The target is the ribbon-helix-helix domain antitoxin component of a toxin-antitoxin system from Eubacteriales.

Target sequence: MKQENSMGANSIKRLTVNLDDYVIKIAEEKAKVMFKGNVDNYIHWLISSNNKQQVKKVVKDMEKKLEEKKPAAIPNTSKTAMYNNVCDFCKQPIYQGEEICKAEGYENYIHRKCCKKD

Starting minibinder: SSIRSFTFEIEIDEDNGEDAIDLIIDAIEYLFEEAEGDDAEGSPRARRNRRQNIESAKELIRS

The predicted pose of the binder on its target:
């Protein structure tokens, strides 16, 4: 059965957003917090929200919760990764050249960025 | 100087389409605010990129 939209109230439009690399890099970091690094899902969620204040609060609260979950770094354990590996905190790759450290509760080195900030 | 394109299907309610577009513009502004920091206007390139995306969203009202 076709549903008739009286008054022609709803239409579907296509929007194309063209983002420069600098915006994409930040969006990828945000997407890691709640979208497993899926930039498309993050940007879609953000643009589809109908409340700007709520979107900012939700993103800020998620970043705060992630920071609270980060383990404390063990002092004097920071070093540069010599090999590719996987971070046990975020489950994302550690690439050669990234800063890594030991952290409370983790037997293997994890990203320095996955440890609490000073 | 890479550009990535993202395409969305947006449902627009004619009764409140302008409000829906304003929310989309706010979300685009939020993306650029986060990339530029709290108080940066950004470079001329960044301002042009932001403006182009906002105009694209405004075109949804016209079509």

All structures and effects described here are computed predictions for the binding interface, not measurements.

Round 1. What happens with alanine in place of the binder's Ser2 and arginine in place of Leu60?

Result: Predicted affinity decreases. In the parent sequence, Ser2 hydrogen-bonds backbone to backbone with target Asp21, and Leu60, in the second helix, rests against target Lys13 and Leu15. The variant has no reliable placement. Alanine can keep a backbone bond, so a positive charge beside that lysine and leucine is the likelier problem.

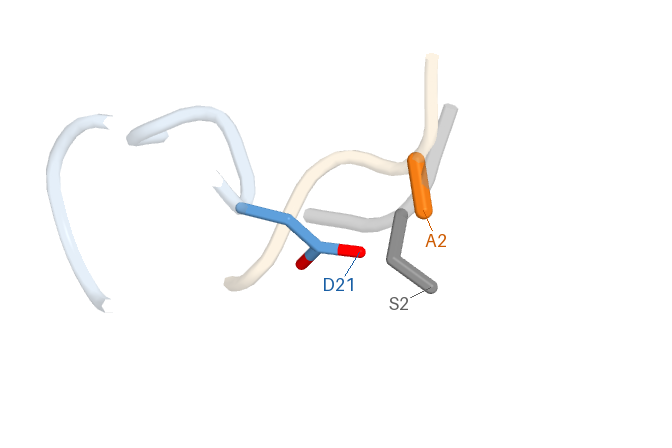
Alanine in place of Ser2 near target Asp21, with the old side chain gray, the new one orange and target residues blue. Throughout, dashed lines are the polar contacts of just the one model drawn; the text follows the consensus of the predictions, so the two can differ.

Round 2. How does the binder's strand respond to arginine in place of Ile10 and glycine in place of Glu11?

Result: The modelled interface deteriorates sharply. Ile10 pairs its backbone with target Lys13, and Glu11 hydrogen-bonds to target Asn10. The variant cannot be positioned with confidence, perhaps because flexible glycine and the loss of a β-branched residue loosen the strand.

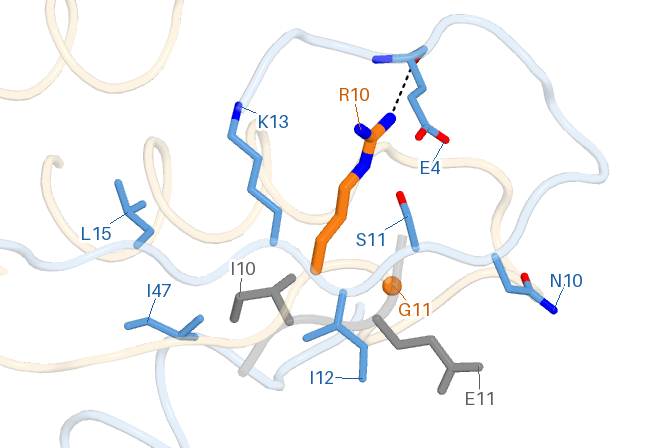
Arginine in place of Ile10 and glycine in place of Glu11, near target Asn10, Lys13 and Leu15.

Round 3. What about glutamate in place of the binder's Arg4 and glutamine in place of Glu14?

Result: Predicted affinity decreases greatly, and no dependable complex emerges. In the parent sequence, strand residue Arg4 pairs with target Leu19 and lies against Ile24, while loop residue Glu14 bonds to the backbone of target Ala9. Glutamate at position 4 may be repelled by the target's nearby Asp40.

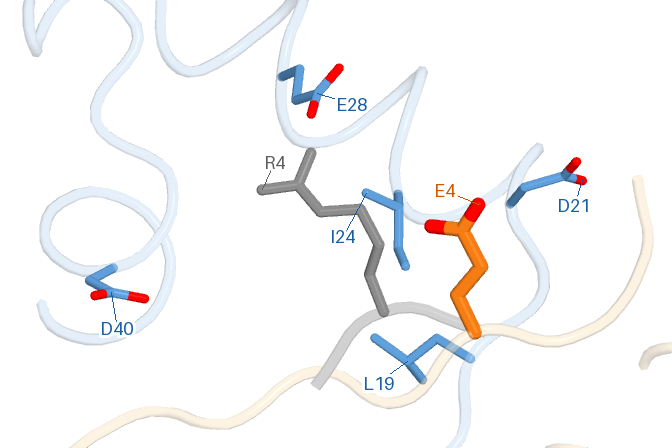
Glutamate in place of Arg4, near target Leu19, Ile24 and Asp40.

Round 4. What follows from asparagine in place of the binder's Asp13, valine in place of Glu14 and valine in place of Ile24?

Result: The modelled interface deteriorates. Asn13 settles against target Ala9, but Val14 gives up the backbone bond to that residue. Position 24 only grazes the target before and after. The salt bridge from binder Glu9 to target Arg14 also disappears, suggesting a disturbance that spreads from loop to strand.

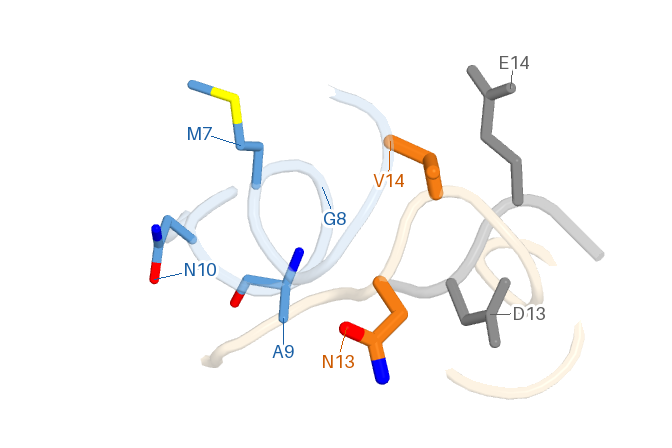
Valine in place of Glu14 and asparagine in place of Asp13, near target Gly8, Ala9 and Asn10.

Round 5. How does the binder fare with leucine in place of Arg4, arginine in place of Phe6, alanine in place of Asp26 and valine in place of Ala35?

Result: Predicted affinity decreases, and the binding position becomes uncertain. Phe6 nestles among target Leu19, Ile24, Asp40 and Ile43, a largely nonpolar site that probably suits arginine poorly. Arg4's contacts and Ala35's fit against target Tyr22, Val23 and Ile26 are also at stake. Asp26 has no lasting contact.

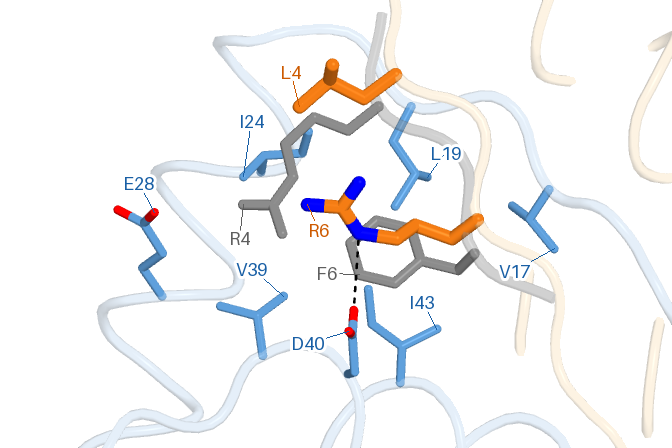
Arginine in place of Phe6 and leucine in place of Arg4, near target Leu19, Ile24 and Ile43.

Round 6. What comes of asparagine in place of the binder's Arg4, asparagine in place of Ala35 and phenylalanine in place of Arg45?

Result: The modelled interface deteriorates severely, leaving no trustworthy arrangement. Phenylalanine cannot reproduce Arg45's salt bridge with target Asp20, and asparagine brings a polar group to Ala35's hydrophobic patch. Arg4 may matter too, though it never changes alone.

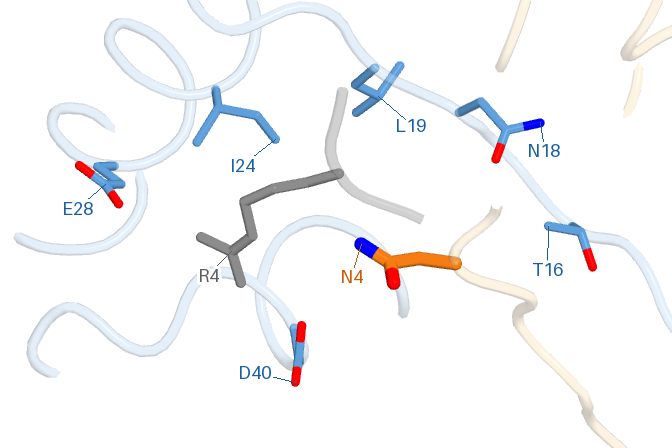
Asparagine in place of Arg4, overlaid on the earlier pose near target Leu19, Ile24 and Asp40.

Round 7. What if the binder has arginine in place of Phe6, alanine in place of Phe8 and valine in place of Ile24?

Result: Predicted affinity decreases steeply, with no clear binding mode. Phe8 lies beside Phe6 on the same face of the strand, covering target Val17, His44 and Ile47. Removing both rings probably strips out the heart of the hydrophobic interface, whereas binder Ile24 makes only a glancing contact.

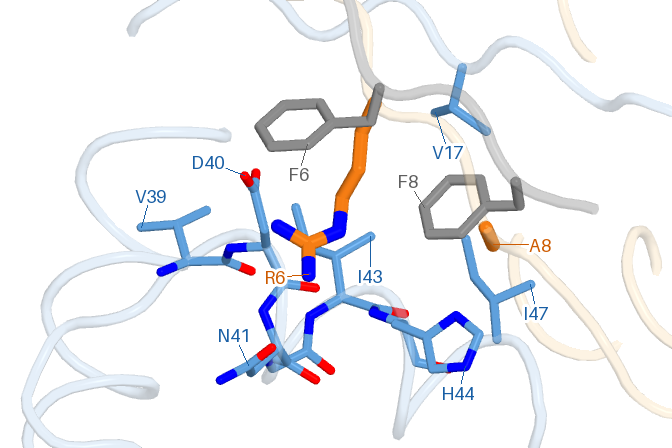
Arginine in place of Phe6 and alanine in place of Phe8, overlaid on the earlier pose near target Val17, Ile43 and Ile47.

Round 8. What is the effect of alanine in place of the binder's Ile12, leucine in place of Gly17 and aspartate in place of Glu33?

Result: Predicted affinity increases, and this becomes the parent sequence. Ala12 keeps the backbone bond to target Ser11 but no longer leans on Lys13. Leu17, in the first helix, now lies against that lysine, and binder Ala57 meets target Leu15. Position 33 stays out of contact. Leucine may also steady the helix better than glycine, offsetting the lost hydrogen bond from binder Thr7 to target Thr16.

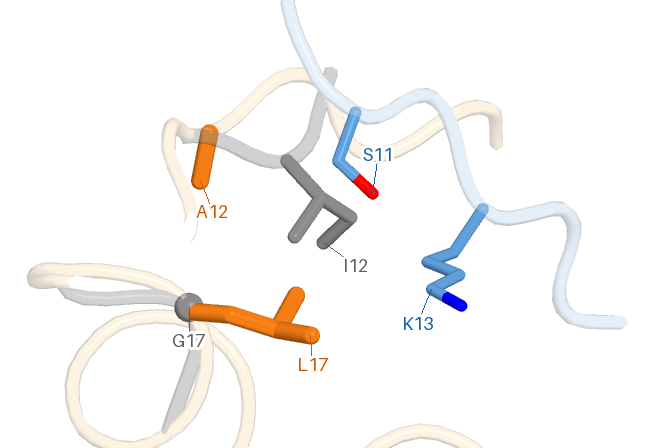
Alanine in place of Ile12 and leucine in place of Gly17, near target Ser11 and Lys13.

Round 9. How does the binder take glutamine in place of Glu29, tyrosine in place of Glu34, aspartate in place of Ala46 and valine in place of Ala57?

Result: The modelled interface deteriorates markedly, and the variant's position is unresolved. Tyrosine cannot keep Glu34's salt bridge with target Lys30, while Glu29 has no regular partner. Ala46 and Ala57 sit against target Tyr22 and Leu15, where added charge or bulk may fit badly.

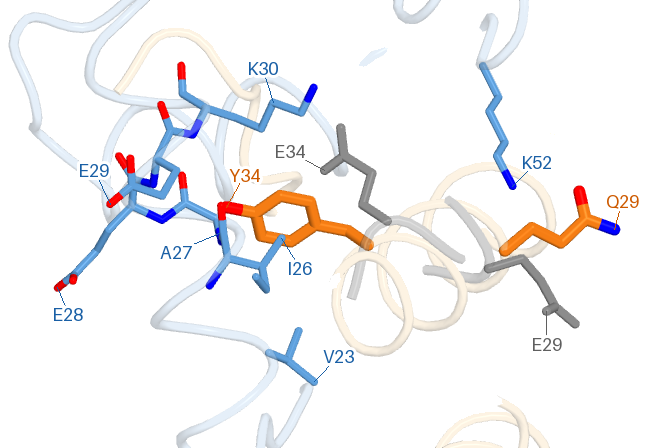
Tyrosine in place of Glu34 and glutamine in place of Glu29, overlaid on the earlier pose near target Ile26, Lys30 and Lys52.

Round 10. What happens with tyrosine in place of the binder's Glu14, leucine in place of Ala27 and glutamate in place of Ser63?

Result: A large decrease in predicted affinity follows, without a reliable pose. In this parent sequence, Glu14 has no stable contact and Ser63 only brushes target Lys13. Ala27, in the first helix, sits against target Leu46 and Ile47. Crowding there is possible, but the contacts do not establish a cause.

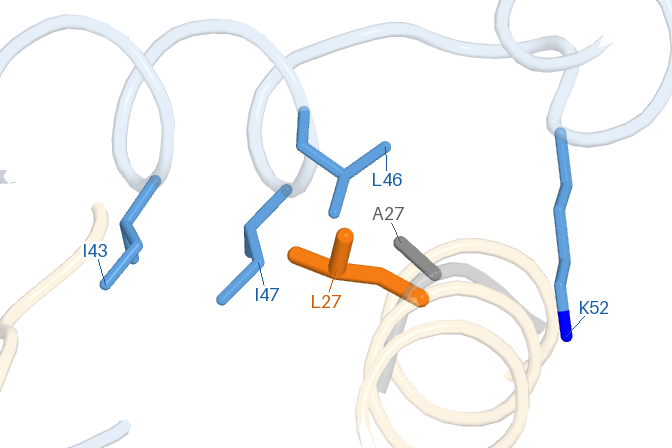
Leucine in place of Ala27, overlaid on the earlier pose near target Leu46 and Ile47.

Round 11. How does the loop between the binder's helices respond to phenylalanine in place of Glu34 and glutamate in place of Gly37?

Result: Predicted affinity decreases substantially, and the complex is no longer well defined. Glu34's salt bridge with target Lys30 cannot survive the mutation. Gly37 has no consistent target contact, but it may allow a loop shape that glutamate resists.

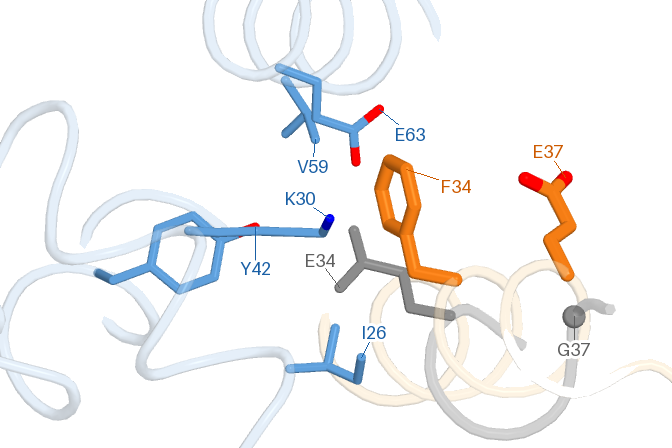
Phenylalanine in place of Glu34 and glutamate in place of Gly37, near target Ile26 and Lys30.

Round 12. What about arginine in place of the binder's Leu23, phenylalanine in place of Glu34, arginine in place of Asp39 and alanine in place of Ser56?

Result: The modelled interface improves, and all four mutations join the parent sequence. Leu23 merely rests on target Asn50, whereas Arg23 also hydrogen-bonds to the backbone of target Ile47 and Ser49. Phe34 trades the salt bridge for a hydrophobic seat on target Tyr22, Val23 and Ile26, largely taking over from binder Ala35. Arg39 and Ala56 make little or no contact. Since Phe34 also appears in round 11, its value seems to depend on the accompanying mutations.

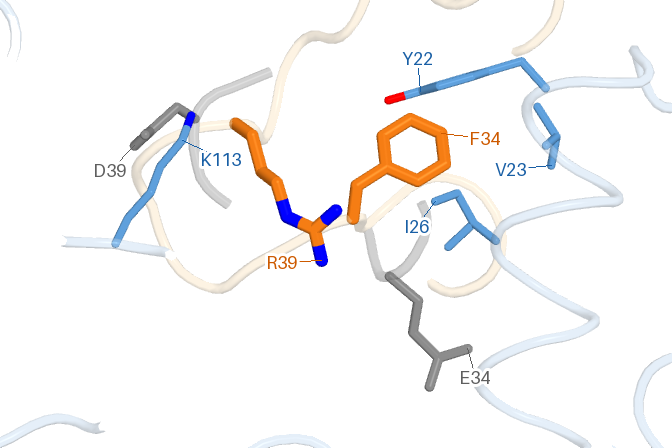
Phenylalanine in place of Glu34 and arginine in place of Asp39, with the old binder overlaid on the new pose near target Tyr22, Val23 and Ile26.

Round 13. What follows from alanine in place of the binder's Phe8, tyrosine in place of Leu31, threonine in place of Phe34 and threonine in place of Ser63?

Result: Predicted affinity decreases sharply, and the binder shifts. Ala8 retains its backbone pairing but loses target Val17 and His44. Tyr31 leaves target Tyr42 and Leu46, and Thr34 abandons the Tyr22 patch. Thr63 still hydrogen-bonds to target Lys13. The combined loss of hydrophobic packing is the likely explanation.

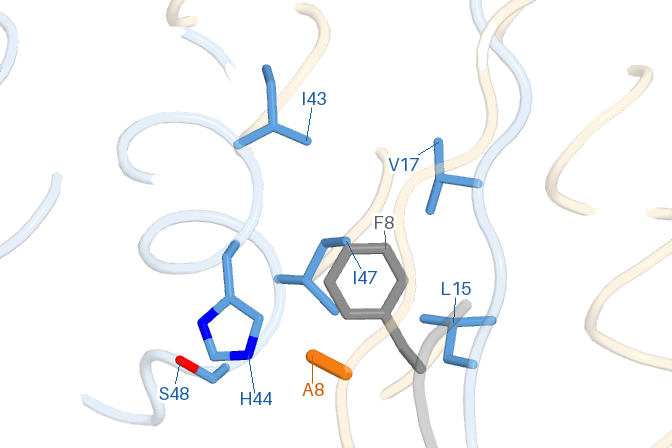
Alanine in place of Phe8, near target Val17, His44 and Ile47.

Round 14. What if the binder has methionine in place of Phe8, isoleucine in place of Glu9, asparagine in place of Glu11 and methionine in place of Phe32?

Result: The modelled interface deteriorates greatly, and no convincing placement is found. Flexible methionines may substitute poorly for the rings of Phe8 and Phe32, the latter seated on target Leu19 and Val23. Isoleucine also rules out Glu9's salt bridge with target Arg14, and Glu11's contact with target Ile12 is at risk.

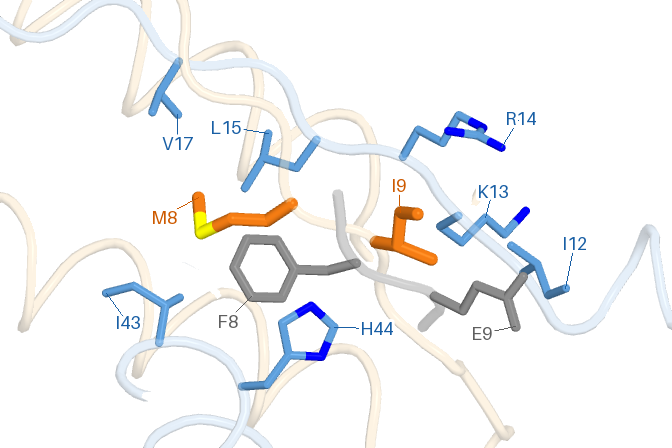
Methionine in place of Phe8 and isoleucine in place of Glu9, near target Arg14, Val17 and His44.

Round 15. What comes of lysine in place of the binder's Asp13 and leucine in place of Asn49?

Result: Predicted affinity increases, making this the parent sequence. The new lysine lets go of target Asn10. In the second helix, Leu49 exchanges hydrogen bonds to the backbone of target Asn18 and Asp20 for packing against those residues. Binder Ile28 now reaches target Val17, and Leu60 gains a backbone bond to target Lys13. Closer-fitting helices may outweigh the lost polar contacts.

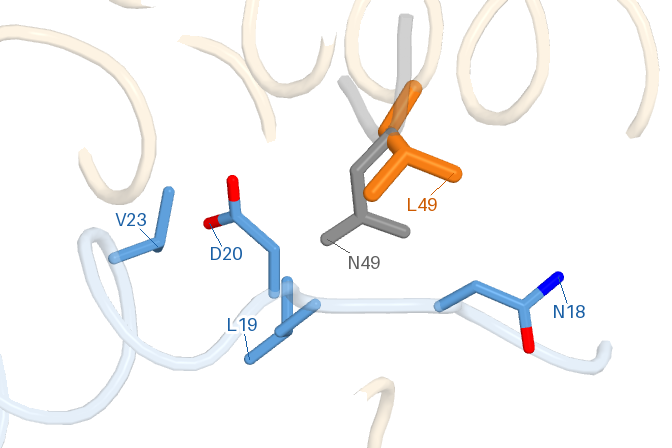
Leucine in place of Asn49, near target Asn18 and Asp20.

Round 16. How does the binder fare with leucine in place of Ala27 and tryptophan in place of Arg45?

Result: The modelled interface deteriorates. Leu27 keeps target Leu46 and Ile47 and adds Lys52, but neighboring binder Tyr30 loses its hold on target Lys30. Trp45 rests on target Asp20 and forfeits arginine's salt bridge, which in this parent sequence is with Asp21. The added bulk apparently does not repay these losses.

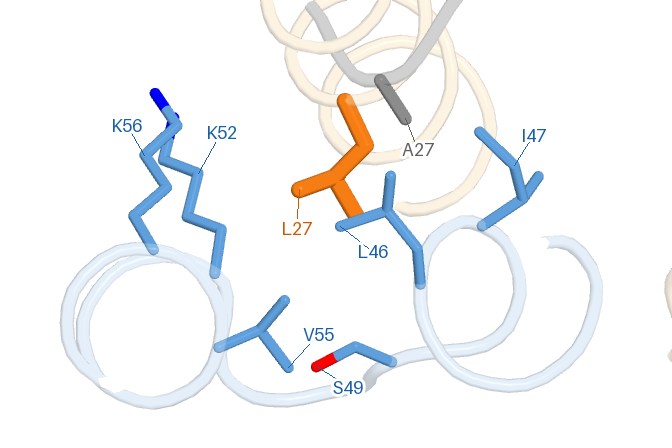
Leucine in place of Ala27, near target Leu46, Ile47 and Lys52.

Round 17. What is the effect of tryptophan in place of the binder's Ile10, valine in place of Ala27, alanine in place of Phe32 and methionine in place of Asp38?

Result: Predicted affinity decreases by a wide margin. Trp10 spreads over target Lys13, Arg14 and Leu15, Val27 keeps alanine's partners, and Met38 reaches target Ile26 and Lys70. However, Ala32 loses target Leu19 and Val23, and binder Tyr30 leaves target Leu46. The gap left by Phe32's ring plausibly outweighs the new contacts.

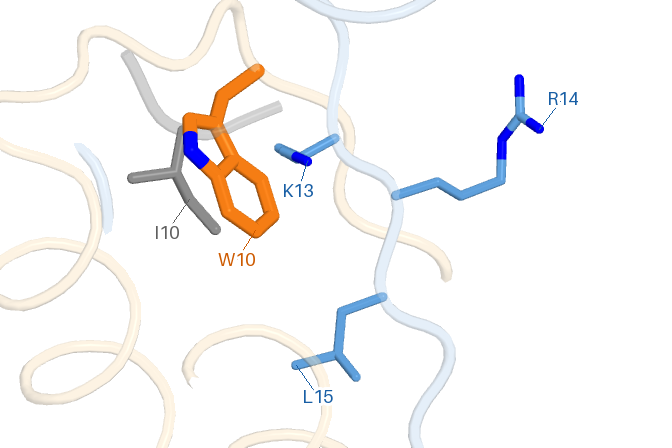
Tryptophan in place of Ile10, near target Lys13, Arg14 and Leu15.

The best design is that of round 15, which also carries the mutations from rounds 8 and 12. Its modelled interface is confidently predicted and greatly improved over the start.

Final minibinder: SSIRSFTFEIEAKEDNLEDAIDRIIDAIEYLFDFAEGDRAEGSPRARRLRRQNIEAAKELIRS

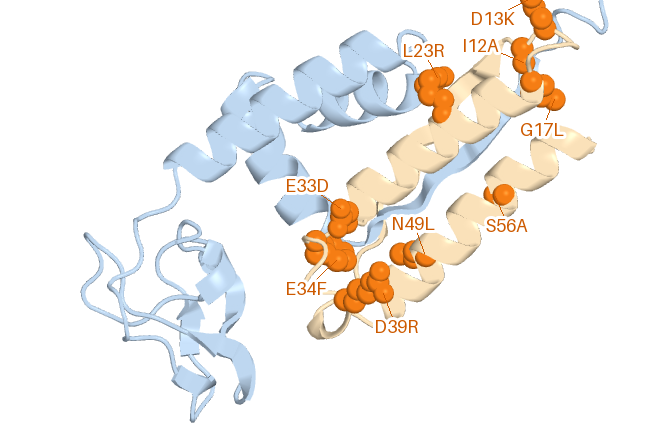
The whole final complex, with the target pale blue, the binder pale orange and side chains that differ from the start as orange spheres.

For this target, the predictions favor a binder strand paired along target Lys13 to Leu19, with Phe6 and Phe8 filling the hydrophobic surface around target Val17, Ile24, Ile43 and Ile47. Charged partners belong at the edges: binder Arg4 for target Asp40, Glu9 for target Arg14 and Arg45 for target Asp20 or Asp21.

Beyond the strand, they favor large hydrophobic side chains at binder positions 31, 32 and 34, covering target Leu46, Leu19 and the Tyr22 patch respectively. Leucine suits binder positions 17, 49 and 60, arginine at 23 reaches the target backbone, and alanine is enough at 27.

The predictions argue against shrinking or charging the buried phenylalanines, removing the flanking salt bridges, or adding bulk simply to touch more of the target. Because every round combines mutations, these preferences for individual residues remain inferences.